Designing a nanobody against a DUF1844 domain-containing protein

Target, the DUF1844 domain-containing protein from a Planctomycetaceae bacterium: MSTTDSSRQPEPPSEWPEASFRELVTMCTSPALMGLGIVPAPGQDEPAVDLPLARHFIDLLALLDDKTGDRLDASDQEALDQSLHELRMAFVQVQQSARAETQTDSGPSETVSSASDEDADPVDAVPPDDDHDAPPNEGD

Starting nanobody, numbered sequentially rather than by an antibody scheme: QVQLQESGGGLVQAGGSLRLSCAASGNTSSTYIMGWYRQAPGKEREFVAAIFLEDDTFYADSVKGRFTISRDNAKNTVYLQMNSLKPEDTAVYYCASGVKRYWGQGTQVTVSS

Modelled complex:
């Protein structure tokens, strides 16, 4: 029933939802979904990926799960468990897509033909004075 | 792998209503995050609505109060009820699963004056 509203309480700003564990979960799942690029953030018209944001709130949910232990009733525990599971799966999928986009952004099919652009590694794989009978590793 | 099939699009007069359906088949365990997007000619695809789990729903500002996303888990189907339609709602509507990894082929919605 939504009839127990602010008219009954002292005048503090009490238009917030009633405090509940489910509300704590929602306060974490909404920003996580925003960071996963599924829903837009407040004041934005389109979703955008922000993996650090998503990770932060998934980690807060995990902290809630750890700190509450076995004290939740079955319904709250199930909601928390299912939320964590689905958000973690989504996080991995978004992370994989971001890595794939980084690779394709460096040159789609054409750069695939020159995918040796990734042959340079942190070891400074281009010895500056190497003979070029081995220029194959750089694709040039 | 999940396959998504939209239906329910068509031609409707301004002020009218349509209900879109998105039926999921295959591995439906990955359909706890479902969304609707739309793309008008010459525009970028834009977010319309999403549902997380049973009842966490989200809407673009332009459709709040007019559109309602819902799901029927027994049928593995997500719905978009579209009321008070306007010509600017004209677009191809796409259903997406997960983090927009799986997409349907789209259904055309045309709202005439």
């Amino acid at each position: 029933m939504s009839t127990t509203d602010s008219s009954r309480q002292p005048e503090p700003p009490s238009e917030w939802p009633e405090a509940s564990f489910r509300e704590l979960v929602t306060m974490c799942t909404s920003p996580a979904l925003m960071g996963l690029g599924i829903v837009p953030a407040p004041g934005q018209d389109e979703p955008a990926v922000d993996l650090p944001l998503a990770r932060h709130f998934i980690d807060l949910l995990a902290l809630l799960d750890d700190k509450t232990g076995d004290r939740l009733d079955a319904s709250d525990q199930e909601a928390l468990d299912q939320s964590l599971h689905e958000l973690r799966m989504a996080f991995v999928q978004v992370q994989q897509s971001a890595r794939a986009e980084t690779q394709t952004d460096s040159g789609p099919s054409e750069t695939v033909s020159s995918a040796s652009d990734e042959d340079a590694d942190p070891v400074d794989a281009v010895p500056p004075d190497d003979d070029h009978d081995a220029p194959p590793n750089e694709g040039d | 792998q999940v396959q998504l099939q939209e239906s329910g699009g068509g031609l409707v007069q301004a002020g009218g209503s349509l209900r879109l359906s998105c039926a999921a088949s295959g591995n439906t365990s990955s359909t706890y995050i479902m969304g609707w997007y739309r793309q008008a000619p010459g525009k970028e695809r834009e977010f319309v609505a999403a549902i997380f789990l049973e009842d966490d729903t989200f809407y673009a500002d332009s459709v709040k109060g007019r559109f309602t996303i819902s799901r029927d888990n027994a049928k593995n189907t997500v719905y978009l009820q579209m009321n008070s339609l306007k010509p600017e709602d004209t677009a191809v509507y796409y259903c997406a699963s997960g983090v927009k990894r799986y997409w349907g082929q789209g259904t055309q919605v045309t709202v005439s004056s």

Every structure and outcome here was computed, and none was measured in the laboratory.

1. The first mutant was Y32E/F58L/R101K. In the starting binder, Tyr32 of CDR1 lay against target Glu86, Phe58 of CDR2 covered target Ser30, Leu33 and Val39, and Arg101 of CDR3 had no consistent partner. The mutant ranked far worse than the start. No reliable complex emerged, so its contacts could not be read. A carboxylate beside Glu86 or a smaller side chain over the hydrophobic patch could each have been costly, but the edits were not separated.

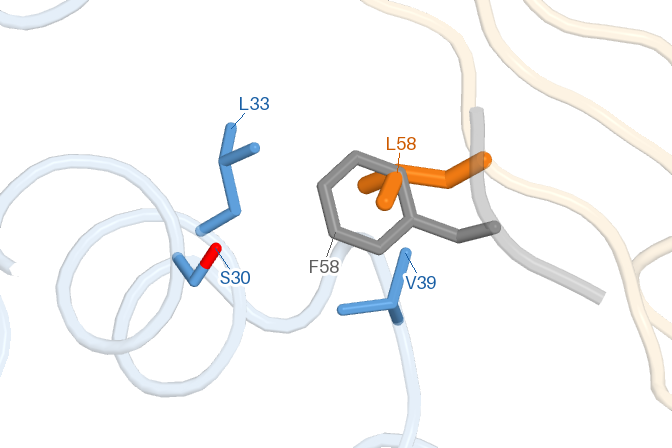
F58L beside target Ser30, Leu33 and Val39, with the old side chain gray, the new one orange and target residues blue. Throughout, dashed lines are the polar contacts of just the one model drawn; the discussion ignores those that don't recur across predictions.

2. F52S/F58Y/V99I changed Phe58 and two other contact residues. Phe52 of CDR2 sat among the target's helical residues Thr29, Leu33, Ser83, Glu86 and Leu87, while Val99 of CDR3 touched target Ile38, Ala90, Gln93 and Val94. This mutant ranked far lower than the start. The binder shifted, and Ser52 found no lasting partner. Tyr58 kept Leu33 and Val39 and hydrogen-bonded to Ser30, while Ile99 retained only Ile38 and Ala90. Losing the ring at 52 probably outweighed the new hydrogen bond.

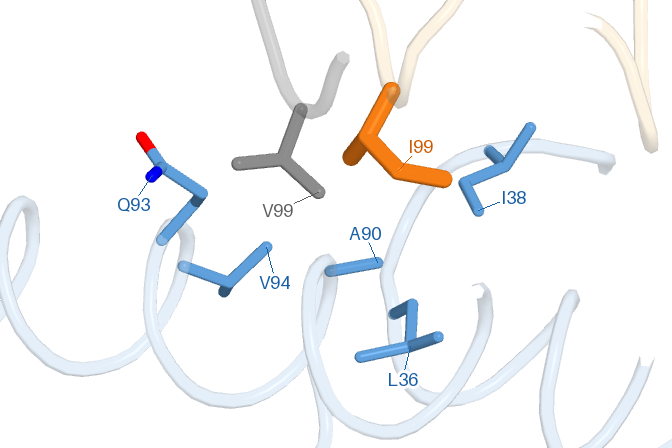
V99I with target Ile38, Ala90, Gln93 and Val94.

3. I33W enlarged the binder's Ile33, a CDR1 residue resting on Ile38 in a target loop. The edit was predicted to be highly damaging. Trp33 met target Leu33 instead, and the binder moved, pulling Phe52 off Glu86 and Leu87 and Leu53 off Gln82. Binder Asp56 gained a hydrogen bond to Thr26, but the indole was apparently too bulky to fit without disturbing its neighbors.

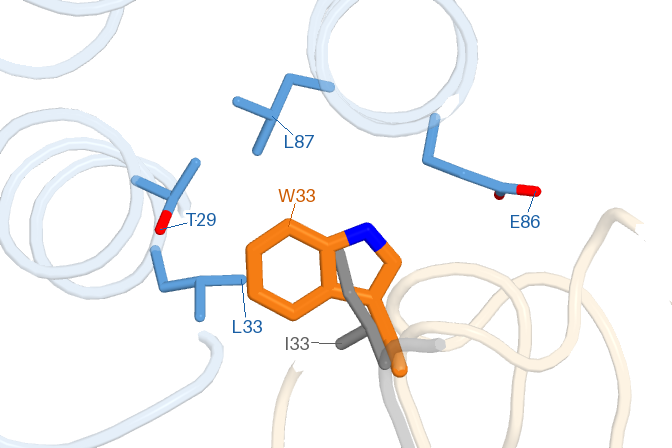
I33W with target Thr29, Leu33, Glu86 and Leu87.

4. A50I/L53H/R101N combined two CDR2 edits with one at the unengaged Arg101. Ala50 had only grazed target Val39, and Leu53 had leaned on target Gln82 and Ser83. The combination ranked much worse than the start. Ile50 made fuller contact with Val39, His53 moved to Arg22 and Val25, and Asn101 brushed Met89 and Gln93. In this altered pose, binder Ile33 lost Ile38, framework Phe47 lost Pro47, and Phe52 lost Ser83. The new contacts seem to have been a poor trade for the old, though no single edit could be blamed.

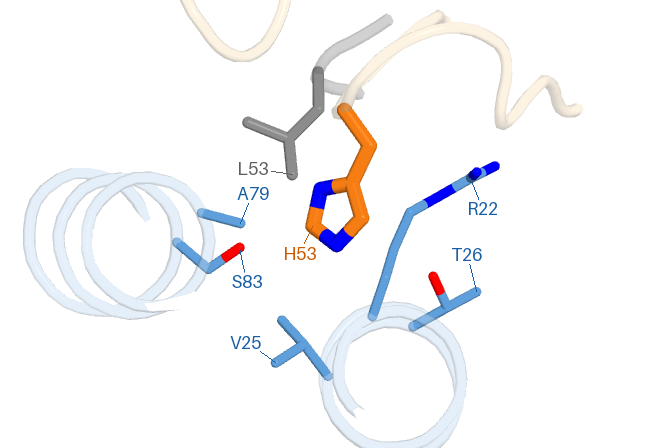
L53H with target Arg22, Val25, Thr26 and Ser83.

5. F52A removed only the ring that sat between target Thr29 and Leu33 on one side and Ser83, Glu86 and Leu87 on the other. The mutant ranked far below the start. Ala52 scarcely reached Leu33, the binder shifted, and Leu53 left Gln82. A salt bridge appeared between binder Glu54 and target Arg22 without making up the loss. A methyl group presumably could not fill the space between these helices.

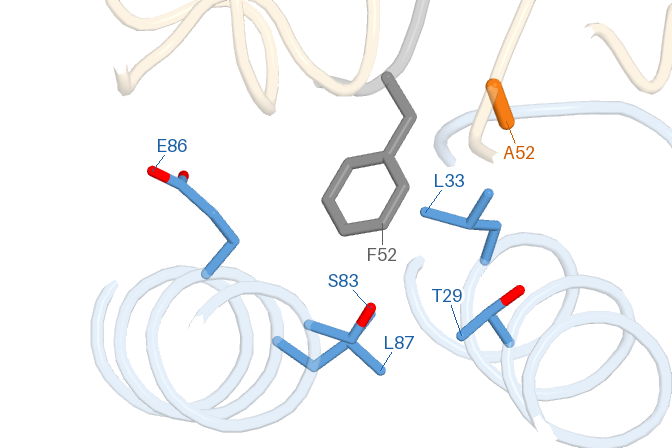
F52A with target Thr29, Leu33, Ser83, Glu86 and Leu87.

6. A50S added a hydroxyl to the binder's Ala50, which had been in light contact with target Val39. It ranked worse than the start. Ser50 faintly touched Ile38 and Val39, and binder Leu53 picked up Glu86. These small changes did not explain the result, although a polar group may be poorly suited to such nonpolar neighbors.

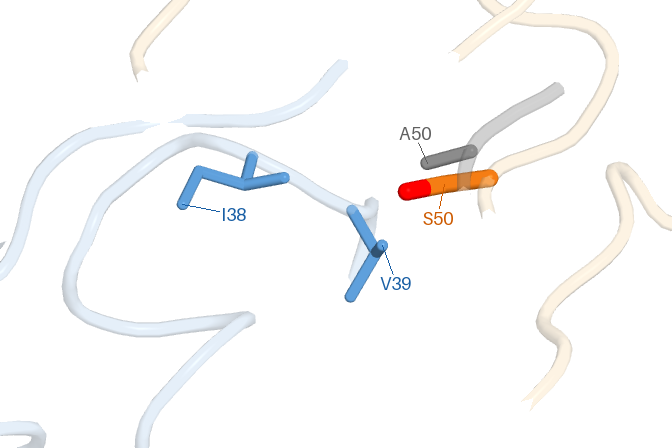
A50S with target Ile38 and Val39.

7. F58G/G98R/K100I took away the ring covering target Ser30, Leu33 and Val39 and altered two CDR3 residues, Gly98 and Lys100, whose side chains had no regular partner. The set was predicted to be severely damaging, and the binder could not be placed with confidence. Uncovering the hydrophobic patch was one plausible cause, and crowding CDR3 with an arginine was another.

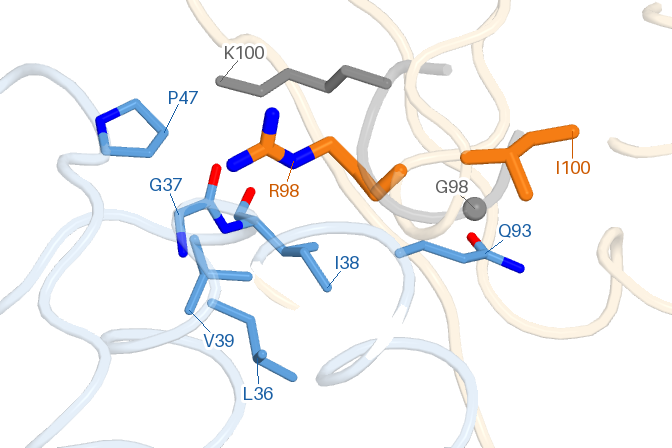
K100I and G98R, overlaid on the earlier design's pose, with target Gly37, Ile38, Val39 and Gln93.

8. In F52G/L53W/G98K, the binder gave up the Phe52 ring between the target helices, enlarged Leu53 beside target Gln82 and Ser83, and gained a charge at Gly98, previously without a stable contact. It ranked far lower than the start. The prediction settled on no dependable arrangement. Given the effect of F52A, losing the ring may have been enough, and the other edits could not be judged.

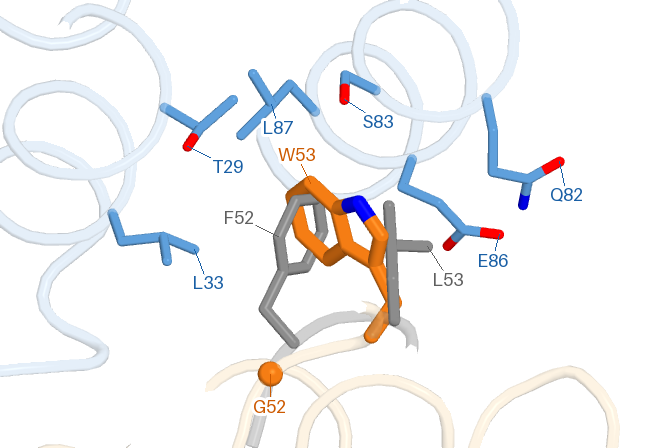
L53W and F52G with target Leu33, Gln82, Ser83, Glu86 and Leu87.

9. V99T replaced one methyl with a hydroxyl in the CDR3 valine that touched target Ile38, Ala90, Gln93 and Val94. The edit was predicted to be advantageous, and this mutant became the best design so far. Thr99 let go of Ile38 but stayed against Ala90, Gln93 and Val94, and it formed a hydrogen bond to Gln93. Threonine has nearly the shape of valine, so it probably preserved the fit while giving the glutamine a polar partner.

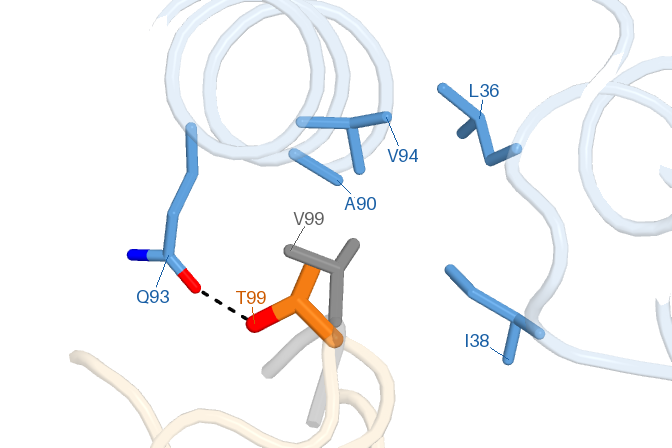
V99T with target Ile38, Ala90, Gln93 and Val94.

10. L53G/D56L/Y102F was built on the Thr99 design. Leu53 had contacted target Gln82 and Ser83, Asp56 of CDR2 had just skimmed target Thr26 and Thr29, and Tyr102 of CDR3 had no persistent contact. The mutant ranked higher, so these edits were carried forward with V99T as the best design so far. Leu56 settled against both threonines, while Gly53 and Phe102 stayed unengaged. As the pose adjusted, binder Tyr32 reached Gln82 and Lys100 lost a hydrogen bond to the backbone of target Gly37. Leucine may suit the threonine methyl groups better than a carboxylate does, but its contribution was not isolated.

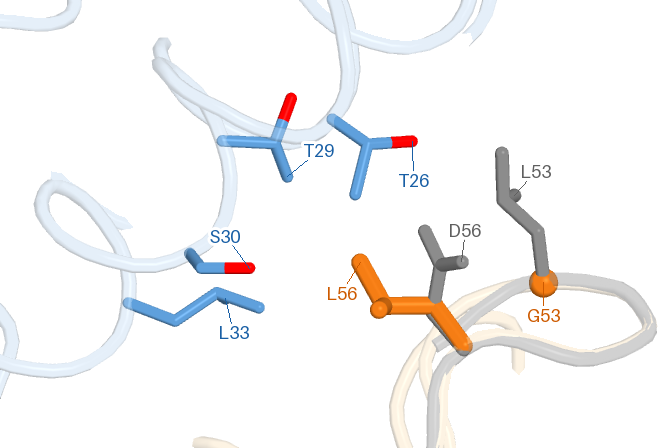
D56L and L53G, with the old binder overlaid on the new pose, beside target Thr26, Thr29, Ser30 and Leu33.

11. Y32N/L56R/R101Q followed. At this stage Tyr32 touched target Gln82 and Glu86, Leu56 lay on Thr26 and Thr29, and Arg101 had come to rest against Gln93. The mutant ranked worse than the best design so far. Asn32 kept only Glu86, and Gln101 still met Gln93. Arg56 touched Thr26 and hydrogen-bonded to Thr29 and Ser30, and in the shifted pose Lys100 regained its bond to Gly37. The added hydrogen bonds may not have repaid the lost nonpolar contact at 32 and 56.

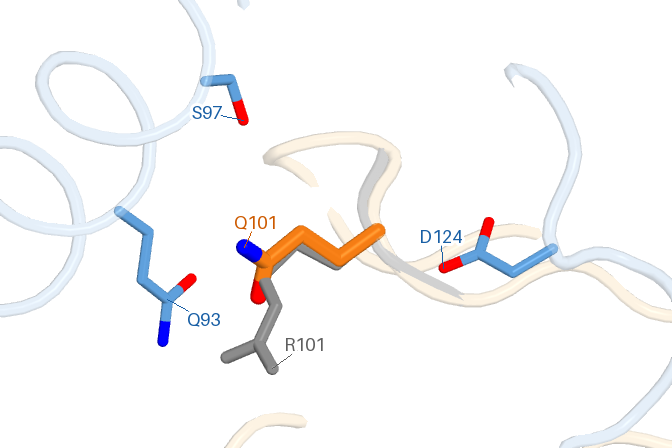
R101Q with target Gln93, Ser97 and Asp124.

12. K100L removed the charge from the binder's Lys100, which had marginal contact with target Gly37 and Asp130. It ranked lower than the best design so far. Leu100 only brushed Gly37, the binder moved, and its framework Tyr37 gained a hydrogen bond to the backbone of target Ile38. The contacts offered little explanation, though a positive charge may help near this acidic target.

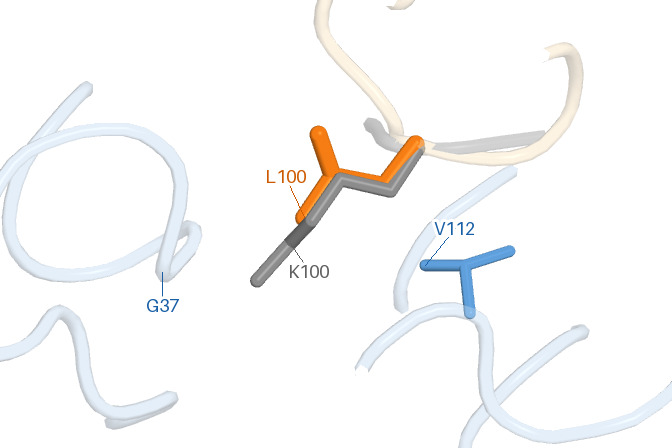
K100L with target Gly37 and Val112.

13. F52S was now made alone, at the ring still in contact with target Thr29, Leu33, Ser83, Glu86 and Leu87. Against the best design so far, it was predicted to be very damaging. Ser52 kept only a trace of contact with Leu33. The binder slid, bringing its Tyr32 to Ser83, Ile33 to Leu33 and Leu56 to Ser30. As with alanine, a small side chain seemed unable to hold the binder between the helices.

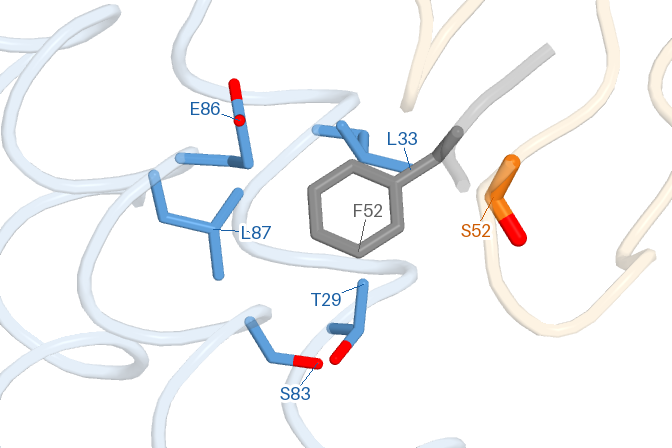
F52S with target Thr29, Leu33, Ser83, Glu86 and Leu87.

14. F58L/R101L/F102I changed Phe58 over target Ser30, Leu33 and Val39, Arg101 beside target Gln93, and the unengaged Phe102. The mutant ranked far worse than the best design so far. Leu58 held only Val39, Leu101 stayed on Gln93, and Ile102 found no partner. As the binder shifted, Tyr37 gained a hydrogen bond to the Ile38 backbone, and Phe47 lost its backbone bond to target Glu46. The reduced coverage at 58 was the most visible suspect.

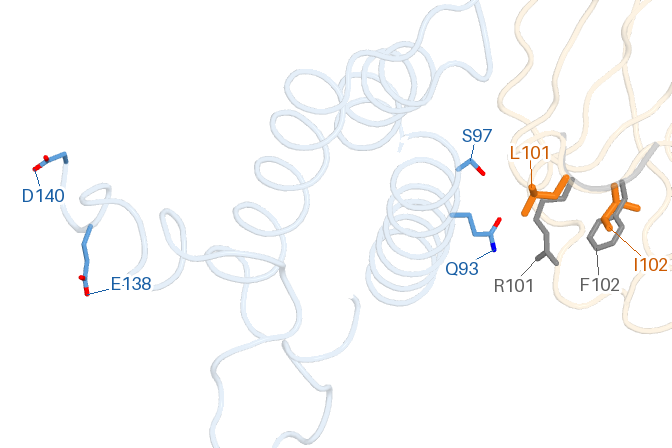
R101L and F102I with target Gln93, Ser97, Glu138 and Asp140.

15. F102I alone replaced the CDR3 ring that had no consistent contact with the target. It was predicted to be tolerated, ranking about level with the best design so far, and was not carried forward. The pose moved, but Ile102 remained clear of the interface. This suggested that the previous mutant's loss came from F58L, R101L or both.

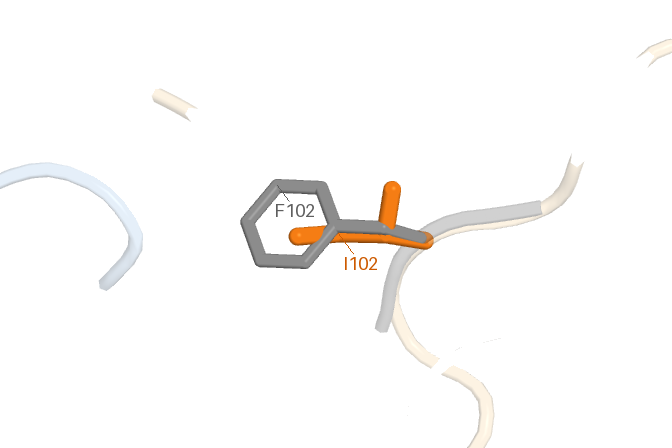
F102I, with no target residue close enough to be drawn.

The best design overall was the tenth mutant, carrying L53G/D56L/V99T/Y102F. It ranked far better than the start and had a confidently predicted interface.

Final sequence: QVQLQESGGGLVQAGGSLRLSCAASGNTSSTYIMGWYRQAPGKEREFVAAIFGEDLTFYADSVKGRFTISRDNAKNTVYLQMNSLKPEDTAVYYCASGTKRFWGQGTQVTVSS

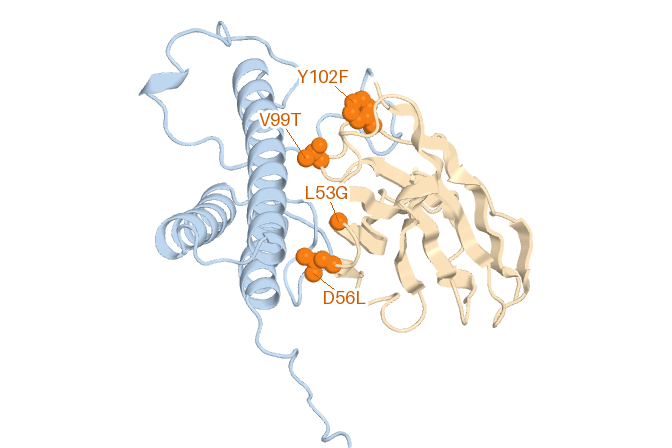
The final complex, with the target pale blue, the binder pale orange and the side chains that differ from the start as orange spheres.

The predictions favored a large hydrophobic side chain at binder position 52, where phenylalanine bridged target Thr29, Leu33, Ser83, Glu86 and Leu87. Every mutant that shrank it ranked far worse. They also favored keeping Phe58 over Ser30, Leu33 and Val39, although it was never changed alone. Binder Ile33 and Phe47 covered the target loops at Ile38, Val39, Pro40 and Pro47, and Tyr32 lay against Gln82 and Glu86.

Around this core, the favored choices were a compact hydrogen-bonding threonine at 99, facing Gln93, and, less certainly, leucine at 56 against Thr26 and Thr29. The best design needed no side chain at 53, and position 102 accepted either phenylalanine or isoleucine. The predictions argued against tryptophan at 33, serine at 50 and leucine in place of Lys100, and against trading established nonpolar contacts for extra polar ones.